# Editing an antibody Fv against a DUF427 domain-containing protein

The target, a DUF427 domain-containing protein from Alcanivoracaceae: MKAIWQGHVLAASNHVIFMGGQHFFPPESVRRNFLVPSERRTRDDWRGEICYFHLQSEDRQITDAAWYYPAPVDDVAAISGYIAFGEGVVIGH

The starting binder, with heavy (HC) and light (LC) chains each numbered sequentially: VH: QVQLQQPGSELVRPGASVKLSCKASGYSITSLWMHWVKQRPGQGLEWIGNIDPQKNYINYNEKFKRKATLTVDTSSNTAYMELSSLTSEDSAVYFCTVNINRYWGQGTSVTVSS VL: DVVMTQTPLSLPVSLGDQASISCRSSQSLSNIYTVDQLHWYLQKPGQSPKLLIYKASNRASGVPDRFSGSGSGTDFTLKISRVEAEDLGVYFCSQTFRSPNTFGGGTKLEIK

Predicted starting complex, target first:
Amino acid sequence: MKAIWQGHVLAASNHVIFMGGQHFFPPESVRRNFLVPSERRTRDDWRGEICYFHLQSEDRQITDAAWYYPAPVDDVAAISGYIAFGEGVVIGH
Amino acid sequence: QVQLQQPGSELVRPGASVKLSCKASGYSITSLWMHWVKQRPGQGLEWIGNIDPQKNYINYNEKFKRKATLTVDTSSNTAYMELSSLTSEDSAVYFCTVNINRYWGQGTSVTVSS
Amino acid sequence: DVVMTQTPLSLPVSLGDQASISCRSSQSLSNIYTVDQLHWYLQKPGQSPKLLIYKASNRASGVPDRFSGSGSGTDFTLKISRVEAEDLGVYFCSQTFRSPNTFGGGTKLEIK
């Protein structure tokens, strides 16, 4: 399974977790060169705190278009540190 | 080709405000965050802040939070920085820059004269 | 704020010499999710800064291969293998890992 943005493969893995309509990629499968730190923090009432990244290529930046849960609640502990992607990113095989 | 055009100089009086422009060409200003950087003569570079023109998010260096106001006009493909309550410490060159500071304007030299 | 410390402040050279400039940050500029957010610039008198190296080791387009960047975490180095006259000026490092973005104090590369 791959996450693709502007023809770039952001992540590729056979170990993606599908949860809540989102594809969560193992952190080791993600191309770190496209992620830029965000200071934004939010909280999901059902899963816990959310940390964000911006997506950045040579000619485009998308604010807060990737995120992860550093310490999700026990019911969803499997996605801890896994990265999901937002609009502009296509998930496919 | 990406270019950022800034006016060369501004002469302003203490206590006044000035609005500096940065006109983008070769790309849509909404594609990249615009950053502003200050450089006083013989001194280093200071980051003032940035603006995300898509979500209209603005981040300021706390040092400049009460000094600078960042805006973007997408119809003219132009970013602006307004500096208020000018003093001699505001006399500097001000740069706009995008894309991990890959593209820089030529800078506007602001002189605050008594 | 992340403090960026550059050494040396002044680097006198002869043309053709190798030059090496150090930049150290008060905290790591990378983590398991993001590569080092450390960048190098050259500023010539009367000009705007020009990006040389981004994300520690990547040469920007049009930058000669005599420029190289290395290092990780908190310790970074810019090297110029054979200094040419067009390389003279002030070199800055910067970080974009934490807000506010911060710059090193600069290193003036000048002729002996």

Every structure and every effect on binding here is a computer prediction, not a measurement.

## Step 1

Q: Would HC W33→F make the binder better?

A: Probably, yes. In CDR-H1, tryptophan rests against target H54, Q61 and T63. Phenylalanine keeps that packing and the backbone hydrogen bond to target Q61, but gives up a hydrogen bond to target T63. Elsewhere, LC Q37 stops packing against target P37. The contacts show only losses, so a better fit for the smaller ring is just a guess. This variant becomes the parent, the design on which edits are made.

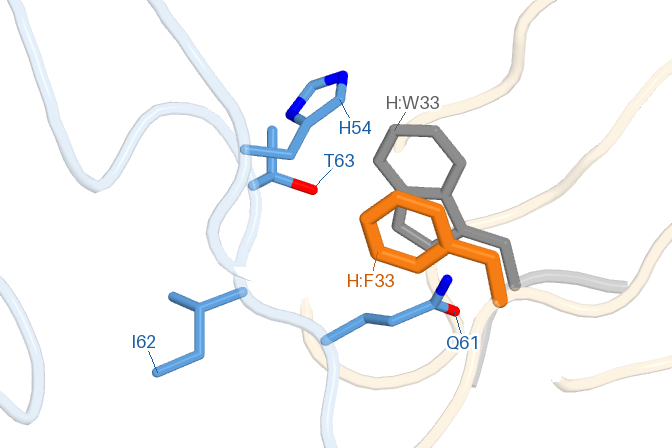
HC W33→F beside target H54, Q61, I62 and T63, with the old side chain gray, the new one orange and target residues blue. Here and below, any dashes link polar atoms that lie close in one sampled model; the text counts only contacts that most of the models share.

## Step 2

Q: Does HC D52→S/Y57→S improve predicted binding to the target?

A: No, it makes predicted binding far worse. Both CDR-H2 residues meet target T63 in the parent, the aspartate through a hydrogen bond and the tyrosine through packing. The variant cannot be placed reliably on the target. Serines may be too short to reach, though neither edit can be blamed alone. The parent stays.

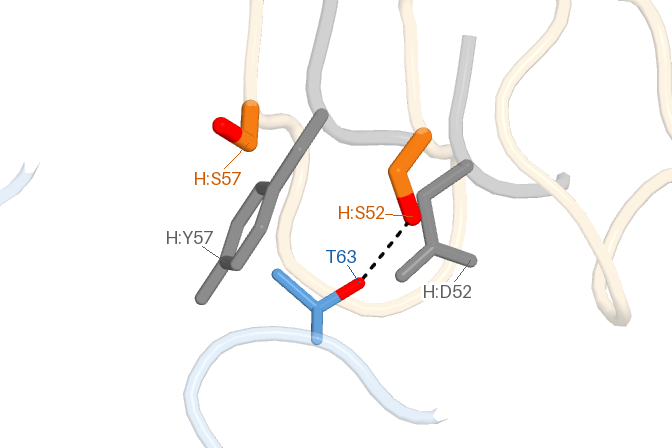
HC D52→S/Y57→S with target T63.

## Step 3

Q: Is LC T34→E/F97→S harmful or helpful to the complex?

A: Very harmful, by prediction. LC T34 in CDR-L1 hydrogen-bonds through its backbone to target R32, bonds to the backbone of target L35, and lies against target P37. LC F97 in CDR-L3 covers the same proline. No dependable complex emerges for the variant. Adding a charge and removing a ring plausibly both suit this nonpolar spot poorly. Both edits are dropped.

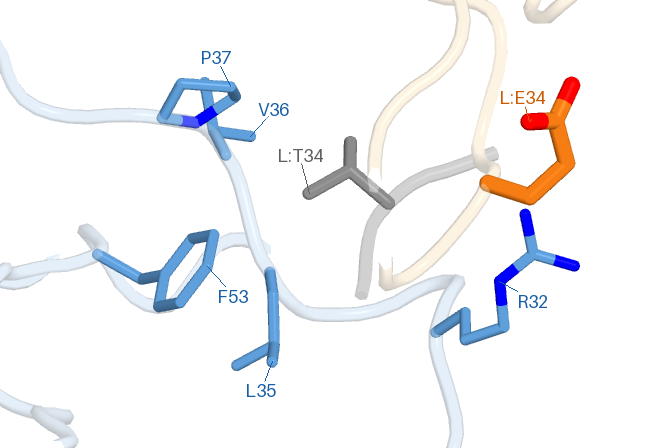
LC T34→E laid onto the parent's pose, near target R32, L35, P37 and F53.

## Step 4

Q: For the LC T34→Q variant, what is the direction of any change in binding?

A: Downward: predicted binding deteriorates sharply. The binder's position is again uncertain, this time with LC F97 intact and no added charge. Glutamine and glutamate are both longer than threonine, which suggests that the space beside target L35 and P37 needs a compact residue. The parent keeps its threonine.

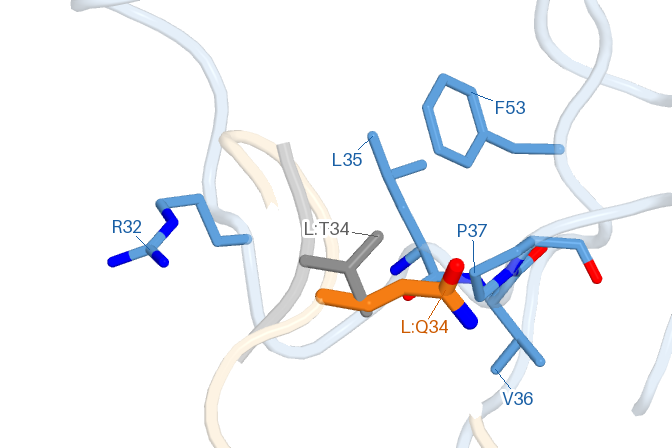
LC T34→Q laid onto the parent's pose, near target R32, L35, P37 and F53.

## Step 5

Q: Could you say whether the binder attaches better after HC N99→F?

A: No, it is predicted to attach less well. This CDR-H3 asparagine hydrogen-bonds to the backbone of target E58. Phenylalanine instead leans on target S57 and E58, while LC Q37 regains its packing with target P37. A greasy ring against polar residues seems a poor exchange for the hydrogen bond. The edit is discarded.

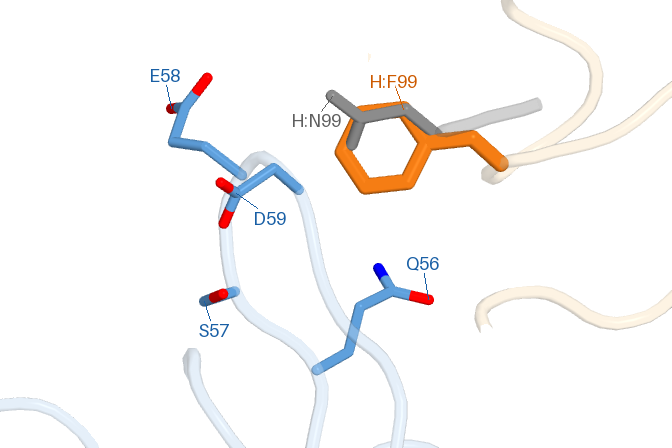
HC N99→F beside target Q56, S57, E58 and D59.

## Step 6

Q: Which direction does the affinity move with HC S31→H/LC S99→L?

A: Upward, as computed. Histidine in CDR-H1 keeps the main-chain hydrogen bond with target Q61 and adds both packing and a hydrogen bond to target R60. Leucine in CDR-L3 does what serine did, touching target E39 and bonding to it through the backbone. The new hold on target R60 is the visible difference, but either edit may contribute. Both enter the parent.

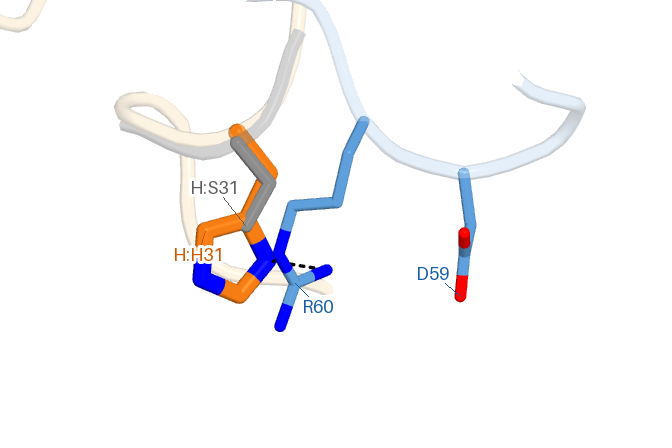
HC S31→H beside target D59 and R60.

## Step 7

Q: Would HC H31→K/LC I32→F make the binder better?

A: Probably not; it looks worse. Lysine still lies along target R60 and keeps the main-chain bond with target Q61, but loses histidine's hydrogen bond to the arginine. In CDR-L1, phenylalanine retains the backbone bond to target R32 and newly reaches target P27. The lost bond, or a positive charge beside arginine, may outweigh that extra packing. The parent is unchanged.

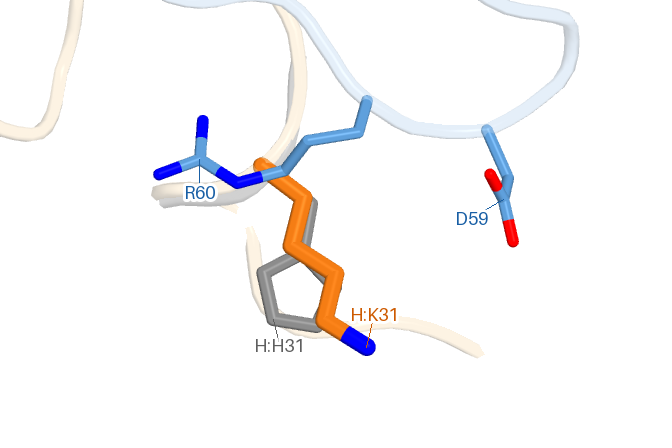
HC H31→K beside target D59 and R60.

## Step 8

Q: Does LC V35→A/Q37→M improve binding to the target?

A: No, the prediction is roughly neutral. In CDR-L1, alanine only grazes target R32 and N33, where valine sat snugly, and LC I32 loses its backbone bond to target R32. Methionine settles against target V36 and P37, whereas glutamine only brushed target L35 and V36. The nonpolar gain may offset the losses. Neither edit is kept.

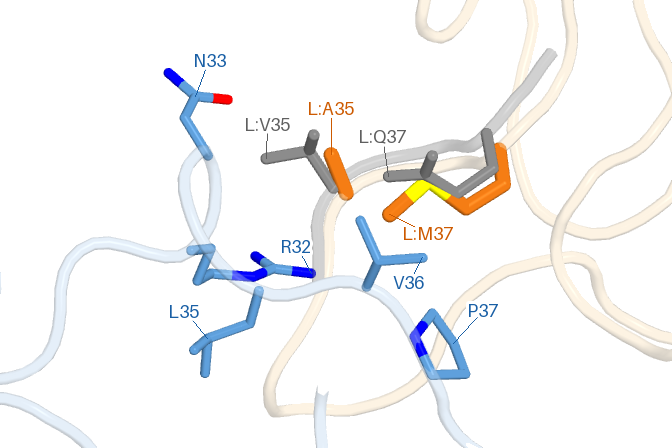
LC V35→A/Q37→M with target R32, N33, L35, V36 and P37.

## Step 9

Q: Is HC H31→E/LC I32→Y harmful or helpful to the complex?

A: It is predicted to be very harmful. In the parent, histidine engages target R60 and isoleucine's backbone bonds to target R32. Glutamate might be expected to pair with target R60, although acidic target D59 lies next door. With no trustworthy placement of the variant, the contacts cannot say which edit does the damage. The parent stands.

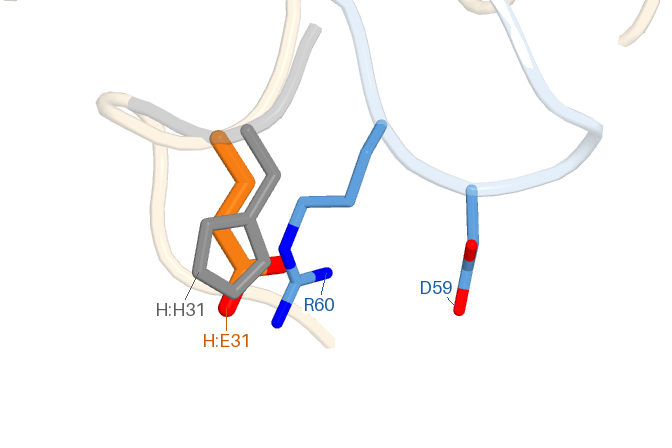
HC H31→E laid onto the parent's pose, near target D59 and R60.

## Step 10

Q: For the HC H31→N/L32→R variant, which way does binding change, if at all?

A: Downward: modelled binding deteriorates greatly. The parent's leucine nestles against target D59, R60 and Q61, next to the histidine that holds target R60. The variant yields no convincing arrangement with the target. Removing a ring and a nonpolar side chain while bringing positive charge toward target R60 may disrupt this patch. The pair is set aside.

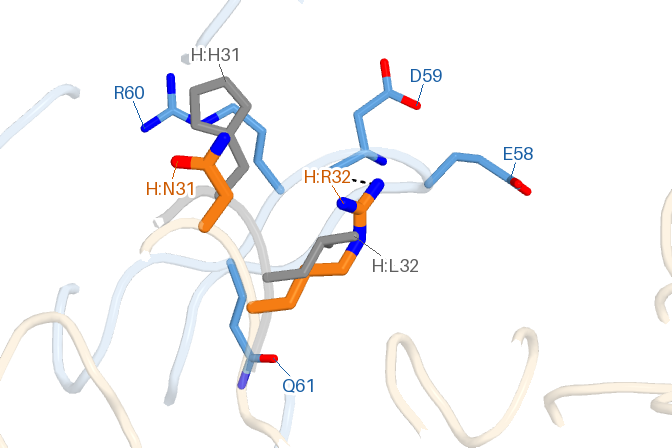
HC H31→N/L32→R with target E58, D59, R60 and Q61.

## Step 11

Q: Could you say whether the binder attaches better after LC K55→I/L99→H?

A: No, it is expected to attach less well. The CDR-L2 lysine hydrogen-bonds to the backbone of target N33, whereas isoleucine has no donor in its side chain and finds no lasting contact. LC I32 also loses its backbone bond to target R32. Histidine preserves leucine's contacts with target E39, so the lysine's loss is the likelier cause, though it is not tested alone. The parent stays.

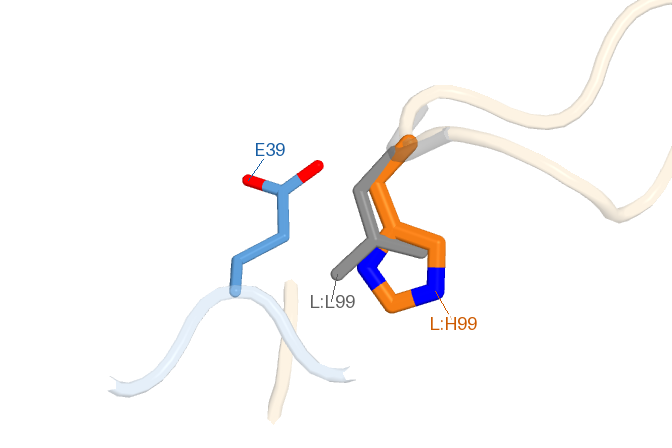
LC L99→H beside target E39.

## Step 12

Q: Which direction does the affinity move with HC Q54→K/I100→Y?

A: Upward, in the prediction. In CDR-H2, glutamine scarcely reaches target E87, while lysine forms a salt bridge with it. In CDR-H3, tyrosine rests against target Q56, as isoleucine did. Charge pairing is an appealing explanation, but the broader ring may also help. Both edits are carried into the parent.

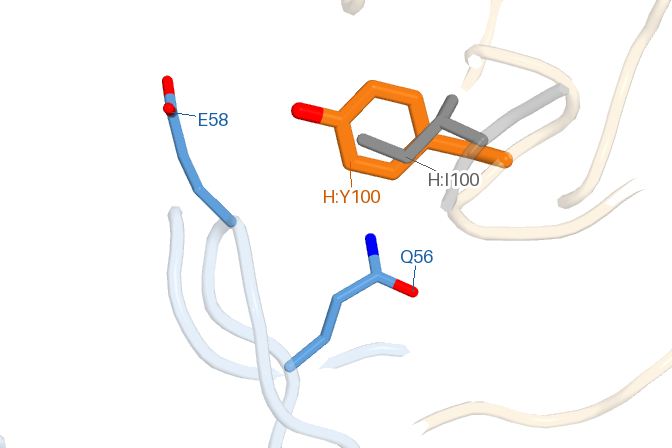
HC I100→Y beside target Q56 and E58.

## Step 13

Q: Would HC H31→F make the binder better?

A: Probably not; it looks unchanged. Phenylalanine keeps the packing against target R60 and the main-chain bond with target Q61, but lacks histidine's hydrogen bond to the arginine. This suggests that a flat ring matters more than that bond, and that the bond's loss alone is unlikely to explain step 7. The parent retains histidine.

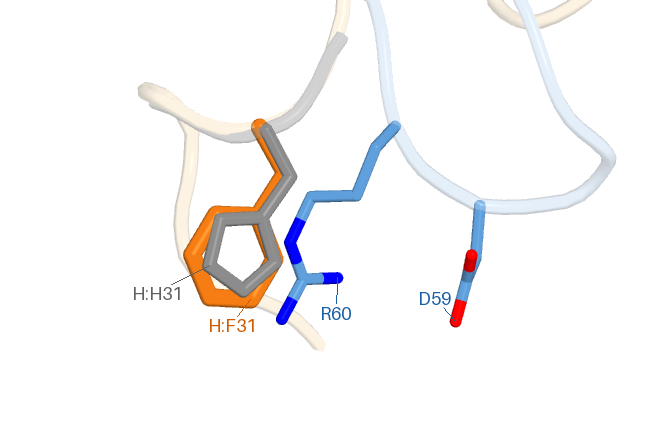
HC H31→F beside target D59 and R60.

## Step 14

Q: Does HC L32→R/LC L99→R improve binding to the target?

A: No, it makes computed binding much worse. Arginine at HC 32 touches target D59 but loses leucine's packing against target R60 and Q61. Arginine at LC 99 keeps the existing contacts with target E39 without gaining a salt bridge. Together with step 10, this casts suspicion on HC L32→R, although neither step isolates it. Both edits are rejected.

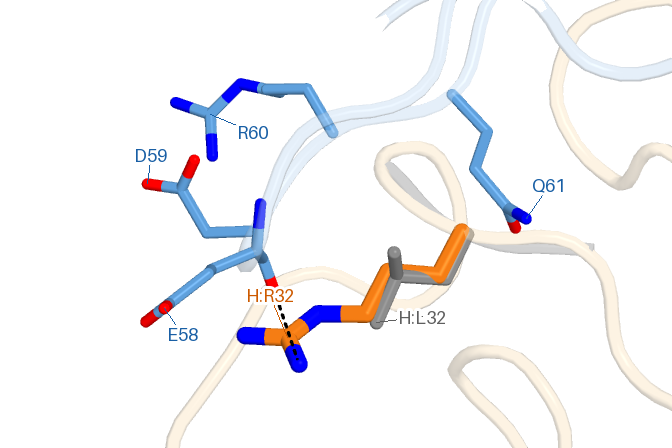
HC L32→R beside target E58, D59, R60 and Q61.

## Step 15

Q: Is LC T96→F harmful or helpful to the complex?

A: Harmful, as modelled. Threonine and phenylalanine at this CDR-L3 position both merely skim target V36, and HC Y100 even gains a hydrogen bond to target Q56. The contacts do not explain the decline. The parent is kept.

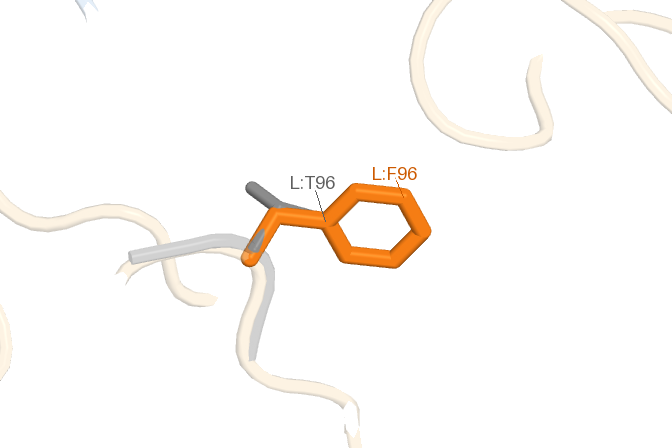
LC T96→F, with no target residue near enough to be drawn.

## The final design and what the target wants

The best design is the parent from step 12, predicted to bind far better than the start, with a confidently modelled interface. It carries HC S31→H/W33→F/Q54→K/I100→Y and LC S99→L.

Its sequence: VH: QVQLQQPGSELVRPGASVKLSCKASGYSITHLFMHWVKQRPGQGLEWIGNIDPKKNYINYNEKFKRKATLTVDTSSNTAYMELSSLTSEDSAVYFCTVNYNRYWGQGTSVTVSS VL: DVVMTQTPLSLPVSLGDQASISCRSSQSLSNIYTVDQLHWYLQKPGQSPKLLIYKASNRASGVPDRFSGSGSGTDFTLKISRVEAEDLGVYFCSQTFRLPNTFGGGTKLEIK

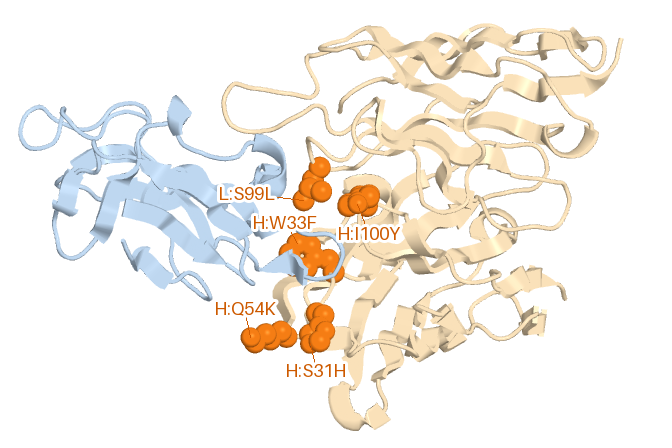
The whole final complex, with the target pale blue, the binder pale orange and side chains that differ from the start as orange spheres.

On the heavy chain, the predictions favor close packing along target D59 to T63: a ring such as histidine or phenylalanine at HC 31, leucine at HC 32, and phenylalanine over tryptophan at HC 33. They favor keeping HC D52 and Y57 together at target T63, and asparagine at HC 99 for the backbone of target E58. Lysine at HC 54, which joins HC K55 in pairing with target E87, is favored in combination with tyrosine at HC 100.

On the light chain, LC Y33, never edited, sits among target P27, F53, Y68 and I83. The predictions favor compact threonine at LC 34 and, on weaker evidence from paired edits, keeping LC F97 against target P37, LC K55 at the backbone of target N33, and leucine at LC 99.

They argue against long polar side chains at LC 34 and phenylalanine at HC 99 or LC 96. More tentatively, they disfavor aromatic rings at LC 32, lysine or glutamate at HC 31, and arginine at HC 32.